Biochemist: The target is a cyclic-phosphate processing Receiver domain-containing protein from Desulfurobacterium: MKLFLDDIHFPPKGFKLIRTVNQLKDFVKKYEDKIEILDLDYDMGMNSVDGGNGIDFLKWLEEAVFTGKLKLNKNLRIVCHSSNTEKRMEMEEIAAGIIAFLRSQK

The starting binder is a nanobody, numbered sequentially along its chain: QVQLVESGGGLVQAGDSLRLSCAASGRFFSNYSMGWFRQALGKEREFVAVISSSAGSTYYTDSVKGRFTISRDNAKNTVYLQMNSLKPEDTAVYYCARTYGTLNFLYTSERFYRYWGQGTQVTVSS

This is the structural model for those sequences.
Amino acid sequence: MKLFLDDIHFPPKGFKLIRTVNQLKDFVKKYEDKIEILDLDYDMGMNSVDGGNGIDFLKWLEEAVFTGKLKLNKNLRIVCHSSNTEKRMEMEEIAAGIIAFLRSQK
Amino acid sequence: QVQLVESGGGLVQAGDSLRLSCAASGRFFSNYSMGWFRQALGKEREFVAVISSSAGSTYYTDSVKGRFTISRDNAKNTVYLQMNSLKPEDTAVYYCARTYGTLNFLYTSERFYRYWGQGTQVTVSS
């Protein structure tokens, strides 16, 4: 399953569109290790009232994975799309840590 | 990539003090917890101390409480271990480590640490 978080843009072919961070959290909790790709925007605009921006999702995902509340696919890919270079780089740093942790566990 | 470089180890006498430093490369240093571990000859590596990413919360293994102090300087990307009242049983290679995640938890297990230094030898003679 491939998920695309964005408040205004449409996803590439084969992705499910998710319009808010809280909705994305719900999908991730439901499908867990069946998720193959998370493609994340930073700026959720007015939709940020429902769970914040893309970085808030990654901080939630980090906690859920590190505390053992979620079991994600060790081959999960996290891609960050945003014109805000500083926020994109911060999101990529957090994502890289999550992926490295998943792959370091059995 | 993050590189960690320890310094300040050496040969000292029981009762002496040493200060270890760990310089970190890369960005986002202030977002991560930092830990010190040690490994004595013929033993498994053990947790010594950890400092959180924010607020400076700390936790220590029992054998060093009251003698060792972990601190950090985020402006210098550096973590410190002040070791006072050193004992021969403190003899070990000391490793600096950084966590995988930005969580403000005081991790004591090696499995939560992504990056490791090469280590610095501390030898305490009686």

Where does it sit?

Structural biologist: All structures and binding outcomes here are computed predictions, with no assay behind them. The nanobody covers a helical surface. Its CDR1 loop meets target Met89, Glu90 and Glu93. Its CDR3 loop spans acidic Glu93, Glu62 and Glu63 and a hydrophobic patch of target Phe66, Ala100 and Phe101.

Biochemist: With that design as the baseline, what do F28I and F112Y do?

Structural biologist: They are predicted to be strongly deleterious. In CDR1, Phe28 lies against target Glu90 and Glu93, whereas isoleucine reaches only Glu93. In CDR3, Tyr112 keeps target Phe101 and adds packing and a backbone hydrogen bond with Phe66, so the lost ring at 28 seems the likelier cost.

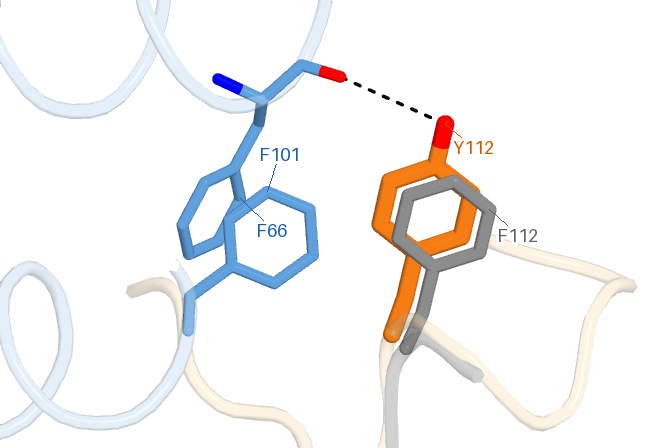
F112Y beside target Phe66 and Phe101, with the old side chain gray, the new one orange and target residues blue. Only one of the repeated predictions is pictured each time, with dashes for its possible hydrogen bonds; some don't hold up in repeat predictions, and the text doesn't count them.

Biochemist: What about R98F with F105L?

Structural biologist: That pair is predicted to be highly deleterious, leaving no reliable binding mode. Binder Arg98 forms a salt bridge with target Glu93, which phenylalanine cannot make. Binder Phe105 only grazes target Thr67, so I suspect the missing charge matters more.

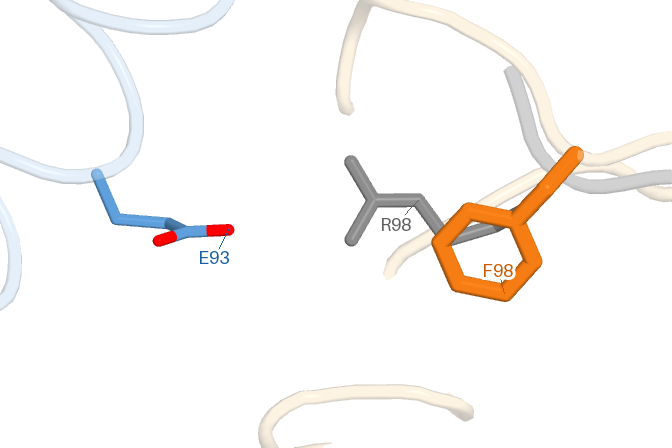
R98F next to target Glu93.

Biochemist: And Y32D, G101E and R114K?

Structural biologist: The prediction is sharply deleterious, and the nanobody's placement becomes uncertain. In the baseline, Tyr32 hydrogen-bonds to target Glu93, Gly101 brushes target Glu62 and Phe66, and Arg114 rests on target Ala100. Both new acids would sit near glutamates and may be repelled.

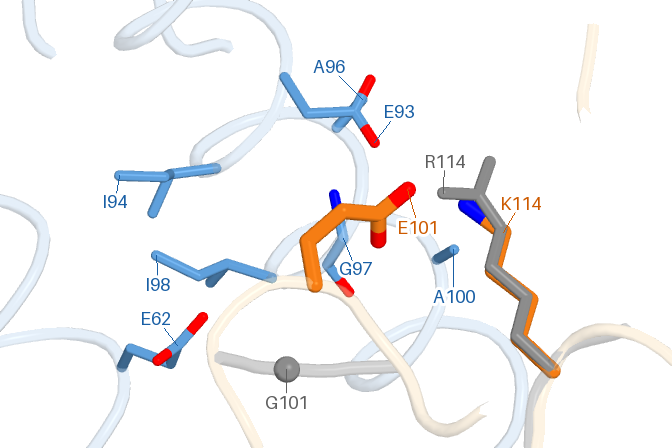
R114K and G101E laid onto the baseline pose, near target Glu62, Glu93 and Ala100.

Biochemist: How do L103E and R111Y fare?

Structural biologist: They are predicted to be very deleterious, with no dependable pose. Binder Leu103 lies across target Glu62, Glu63 and Phe66, so glutamate would trade hydrophobic surface for a charge among like charges. Replacing binder Arg111 may also cost its hydrogen bond to target Gln105.

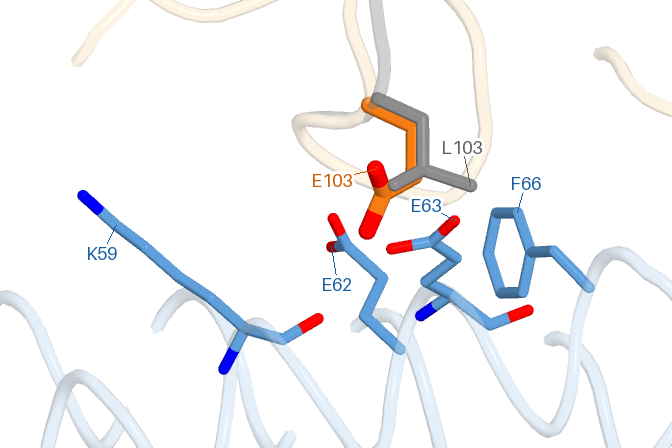
L103E laid onto the baseline pose, near target Glu62, Glu63 and Phe66.

Biochemist: Suppose the mutations are Y100F, G101E and L103R.

Structural biologist: A large deleterious effect is predicted, and no convincing complex forms. Binder Tyr100 covers target Phe66, Ala100 and Phe101, and phenylalanine keeps its ring but not its hydroxyl. Binder Glu101 might repel target Glu62, while Arg103 gives up leucine's compact hydrophobic shape. Their effects cannot be separated.

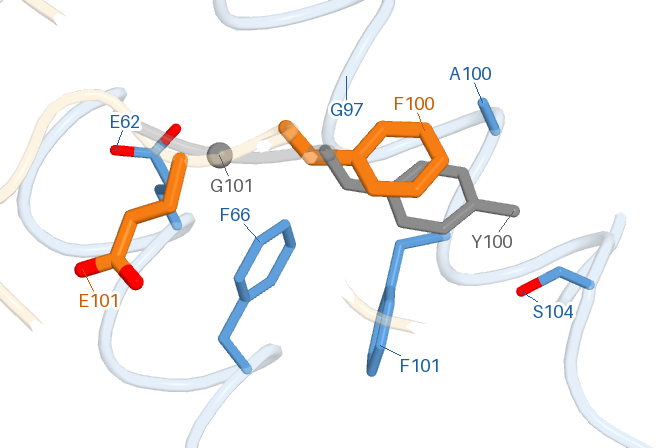
Y100F and G101E with target Glu62, Phe66, Ala100 and Phe101.

Biochemist: What happens with Y32K and T102Q?

Structural biologist: This variant is predicted to be strongly deleterious, with an unresolved pose. Binder Thr102 hydrogen-bonds to target Glu62 through both backbone and side chain, a geometry that longer glutamine may not reproduce. Lysine at 32 could complement target Glu93, but removes the ring resting against it.

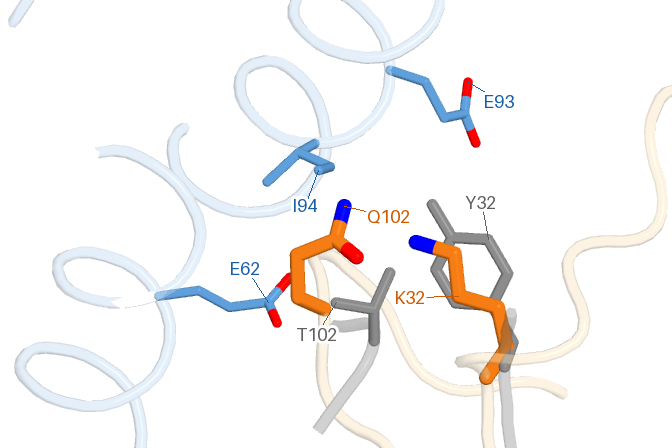
T102Q and Y32K laid onto the baseline pose, near target Glu62 and Glu93.

Biochemist: And R27I with Y100R?

Structural biologist: Heavily deleterious, by the prediction, with no trustworthy placement. Binder Arg27 leans on target Met89, and Tyr100 on the hydrophobic patch. A charged group probably suits that patch poorly, although the mutation at 27 could contribute.

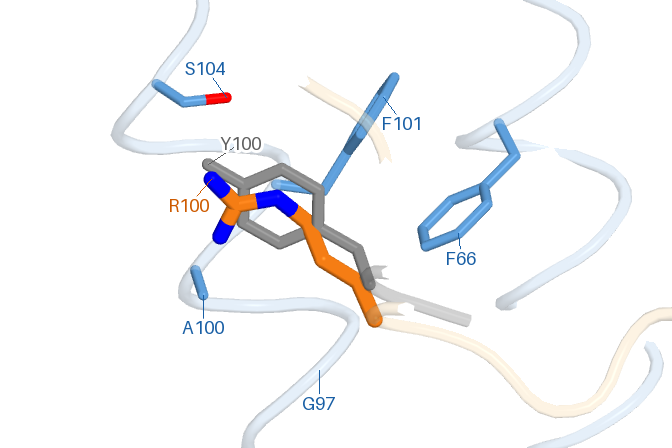
Y100R among target Phe66, Ala100 and Phe101.

Biochemist: What do R98K and Y100I give?

Structural biologist: They are predicted to be severely deleterious, and the pose is again uncertain. Charge and hydrophobicity are retained, so shape may matter. Lysine lacks arginine's broad hydrogen-bonding group for target Glu93, and isoleucine offers the target's phenylalanines no flat ring.

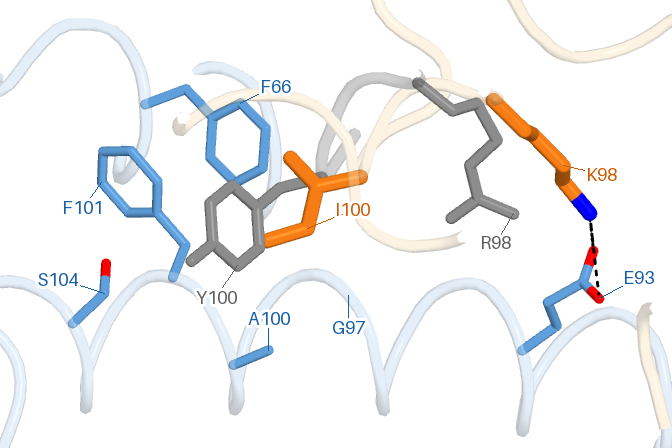
Y100I and R98K with target Phe66, Glu93 and Phe101.

Biochemist: How about F28V and F112I?

Structural biologist: The predicted effect is strongly deleterious, without a credible pose. Binder Phe28 covers target Glu90 and Glu93, and binder Phe112 meets target Phe101. Smaller, branched side chains may fall short of both surfaces.

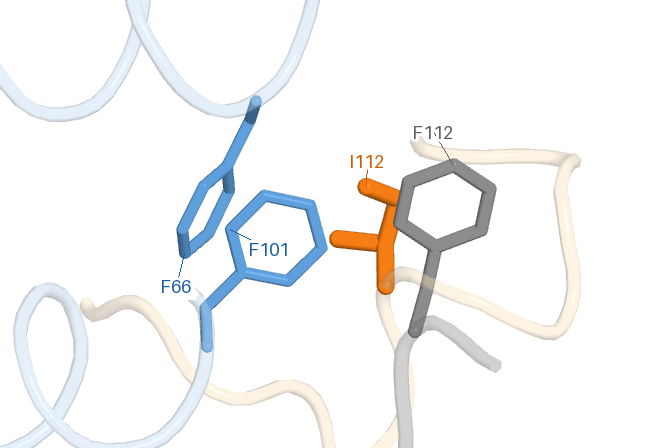
F112I near target Phe66 and Phe101.

Biochemist: What about G101S and R114Q?

Structural biologist: This pair is predicted to be beneficial and becomes the baseline. Binder Ser101 settles against target Glu62 and Phe66, which glycine hardly reaches, perhaps filling a small gap. Gln114 only skims target Ala96, Gly97 and Ala100, where arginine rests on Ala100.

Elsewhere, binder Phe28 gains target Met89, Asn31 hydrogen-bonds to target Glu90, and Thr102 packs against target Glu62. Hydrogen bonds from binder Tyr32 and the Leu103 backbone disappear. Either mutation could drive this adjustment.

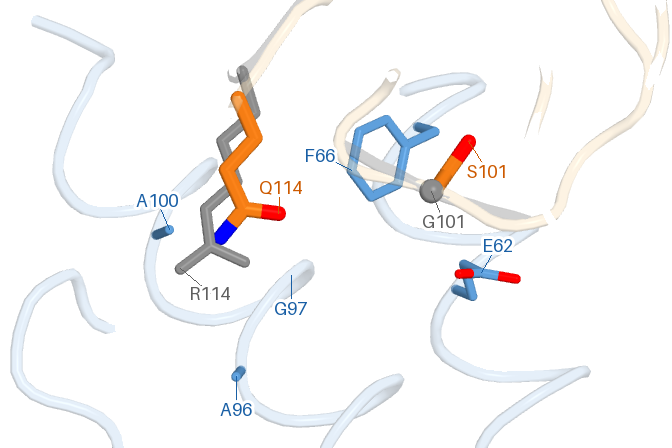
R114Q and G101S with target Glu62, Phe66, Ala96, Gly97 and Ala100.

Biochemist: From there, what do Y100L and R111K do?

Structural biologist: They are predicted to be deleterious. Binder Leu100 retains target Phe66, Gly97 and Phe101 but loses Ala100, and Lys111 drops arginine's hydrogen bond to target Gln105. Binder Thr102 also loses its packing on target Glu62. The shorter replacements seem to lack reach.

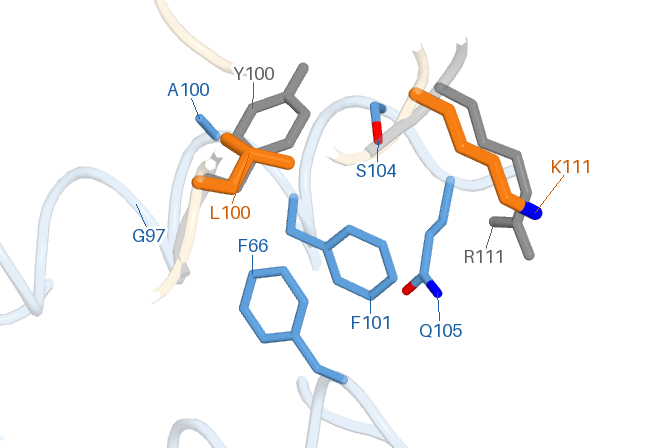
Y100L and R111K with target Phe66, Ala100, Phe101 and Gln105.

Biochemist: And Y107R with F112Y?

Structural biologist: The prediction is beneficial, so both carry forward. Binder Tyr107 scarcely meets target Phe66, whereas arginine, a long hydrogen-bond donor, reaches its backbone. Tyr112 contacts target Phe66 as well as Phe101. F112Y also appears in the deleterious variant with F28I, so its companions evidently matter.

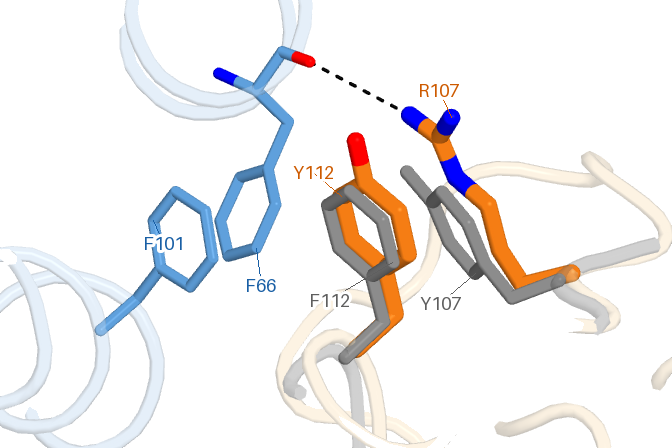
F112Y and Y107R beside target Phe66 and Phe101.

Biochemist: What comes of Y100H, Y112W and Q114Y?

Structural biologist: Together they are predicted to be highly deleterious. Binder His100 and Trp112 keep the same partners, and Tyr114 rests on target Ala100, but Arg107 loses its hydrogen bond to target Phe66. More polar histidine may suit the patch less well, though the contacts hardly explain so large a drop.

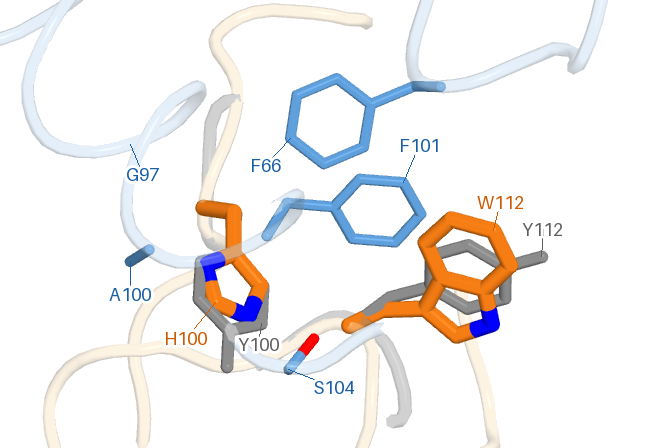
Y100H and Y112W with target Phe66, Gly97, Ala100 and Phe101.

Biochemist: How do T99E, N104K and F105T fare?

Structural biologist: They are predicted to be beneficial, and all join the baseline. Binder positions 99 and 104 have no stable target contact before or after, and Thr105 gives up phenylalanine's contact with target Thr67. The contacts do not explain this gain.

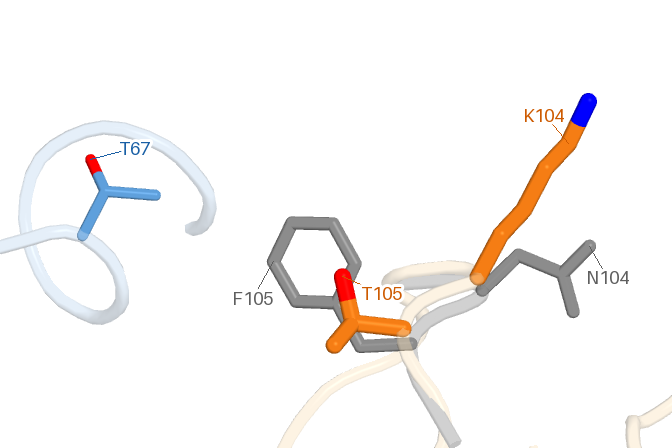
F105T and N104K with target Thr67.

Biochemist: What about F28K, R98K and L103Y?

Structural biologist: That combination is predicted to be strongly deleterious, with no reliable placement. It alters binder Phe28 on target Met89, Glu90 and Glu93, the Arg98 salt bridge, and Leu103 on target Glu62, Glu63 and Phe66. The lysines may fit poorly, or tyrosine may crowd leucine's space.

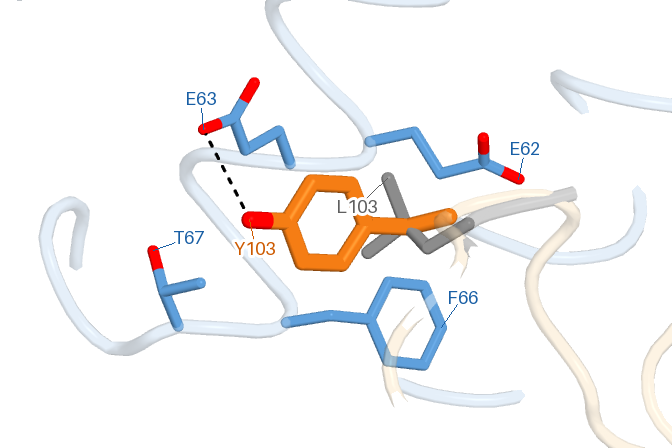
L103Y among target Glu62, Glu63, Phe66 and Thr67.

Biochemist: And S101G with Y112F?

Structural biologist: Restoring these starting residues is predicted to be very deleterious. Binder Gly101 merely brushes target Glu62 and Phe66, where serine packs. Phe112 keeps target Phe101, tyrosine's only partner in this baseline. Binder Tyr100 loses target Gly97 and Arg107 loses its hydrogen bond, suggesting that Ser101, Tyr112 or both help position the loop.

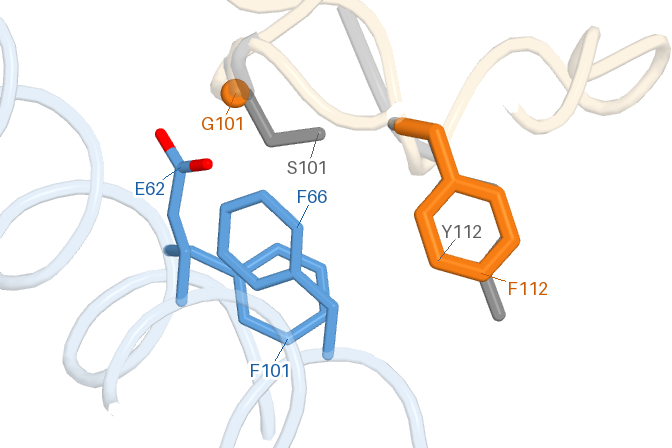
Y112F and S101G with target Glu62, Phe66 and Phe101.

Biochemist: What do F28Y and R98T do?

Structural biologist: A large deleterious change is predicted. Binder Thr98 loses the salt bridge, and Tyr28 keeps target Glu93 but leaves Met89 and Glu90. Binder Tyr32 and Tyr100 gain hydrogen bonds to target Glu93 and Ser104, respectively, while binder Asn31, Tyr100 and Thr102 each lose an interaction. The new bonds apparently cannot compensate.

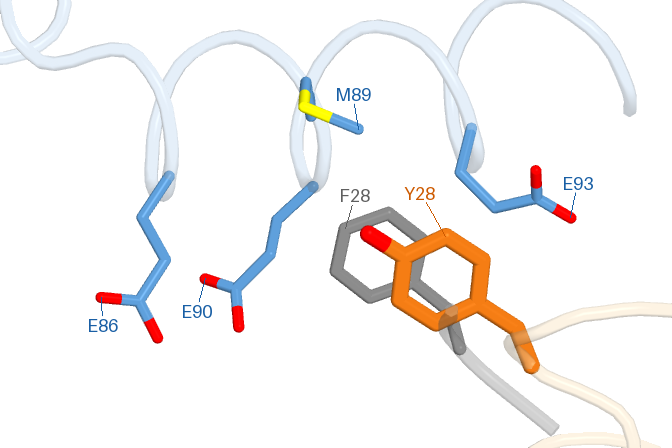
F28Y near target Glu86, Met89, Glu90 and Glu93.

Biochemist: Which design is best overall?

Structural biologist: The one carrying T99E, G101S, N104K, F105T, Y107R, F112Y and R114Q. Together these are predicted to be strongly beneficial relative to the start, with a confidently modelled interface. Its sequence is: QVQLVESGGGLVQAGDSLRLSCAASGRFFSNYSMGWFRQALGKEREFVAVISSSAGSTYYTDSVKGRFTISRDNAKNTVYLQMNSLKPEDTAVYYCAREYSTLKTLRTSERYYQYWGQGTQVTVSS

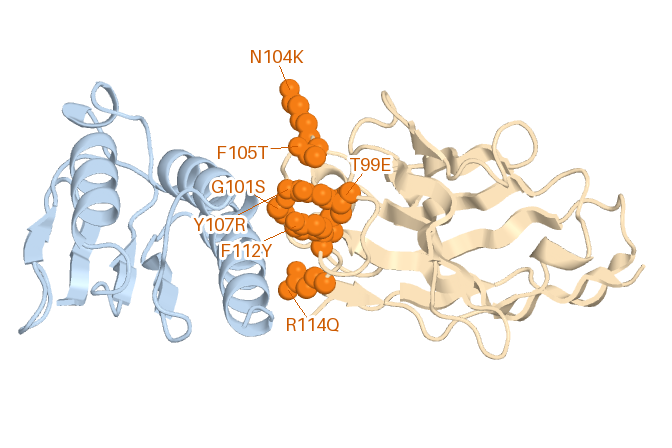
The final complex, with the target pale blue, the binder pale orange and side chains that differ from the start as orange spheres.

Biochemist: So what does this target want from a binder?

Structural biologist: The predictions favor aromatic rings on its hydrophobic patch and well-placed partners for its glutamates, though no mutation is assessed alone. Binder Tyr100 and Tyr112 cover the patch around target Phe101, while Arg107 bonds to the backbone of target Phe66. Binder Arg98 pairs with target Glu93, supported by the rings of Phe28 and Tyr32, and Asn31 bonds to target Glu90. Around target Glu62, the favored binder residues are small Ser101, hydrogen-bonding Thr102 and hydrophobic Leu103.

The predictions disfavor variants that put acids beside the target's glutamates or replace binder Phe28, Arg98 or Tyr100, even with similar side chains.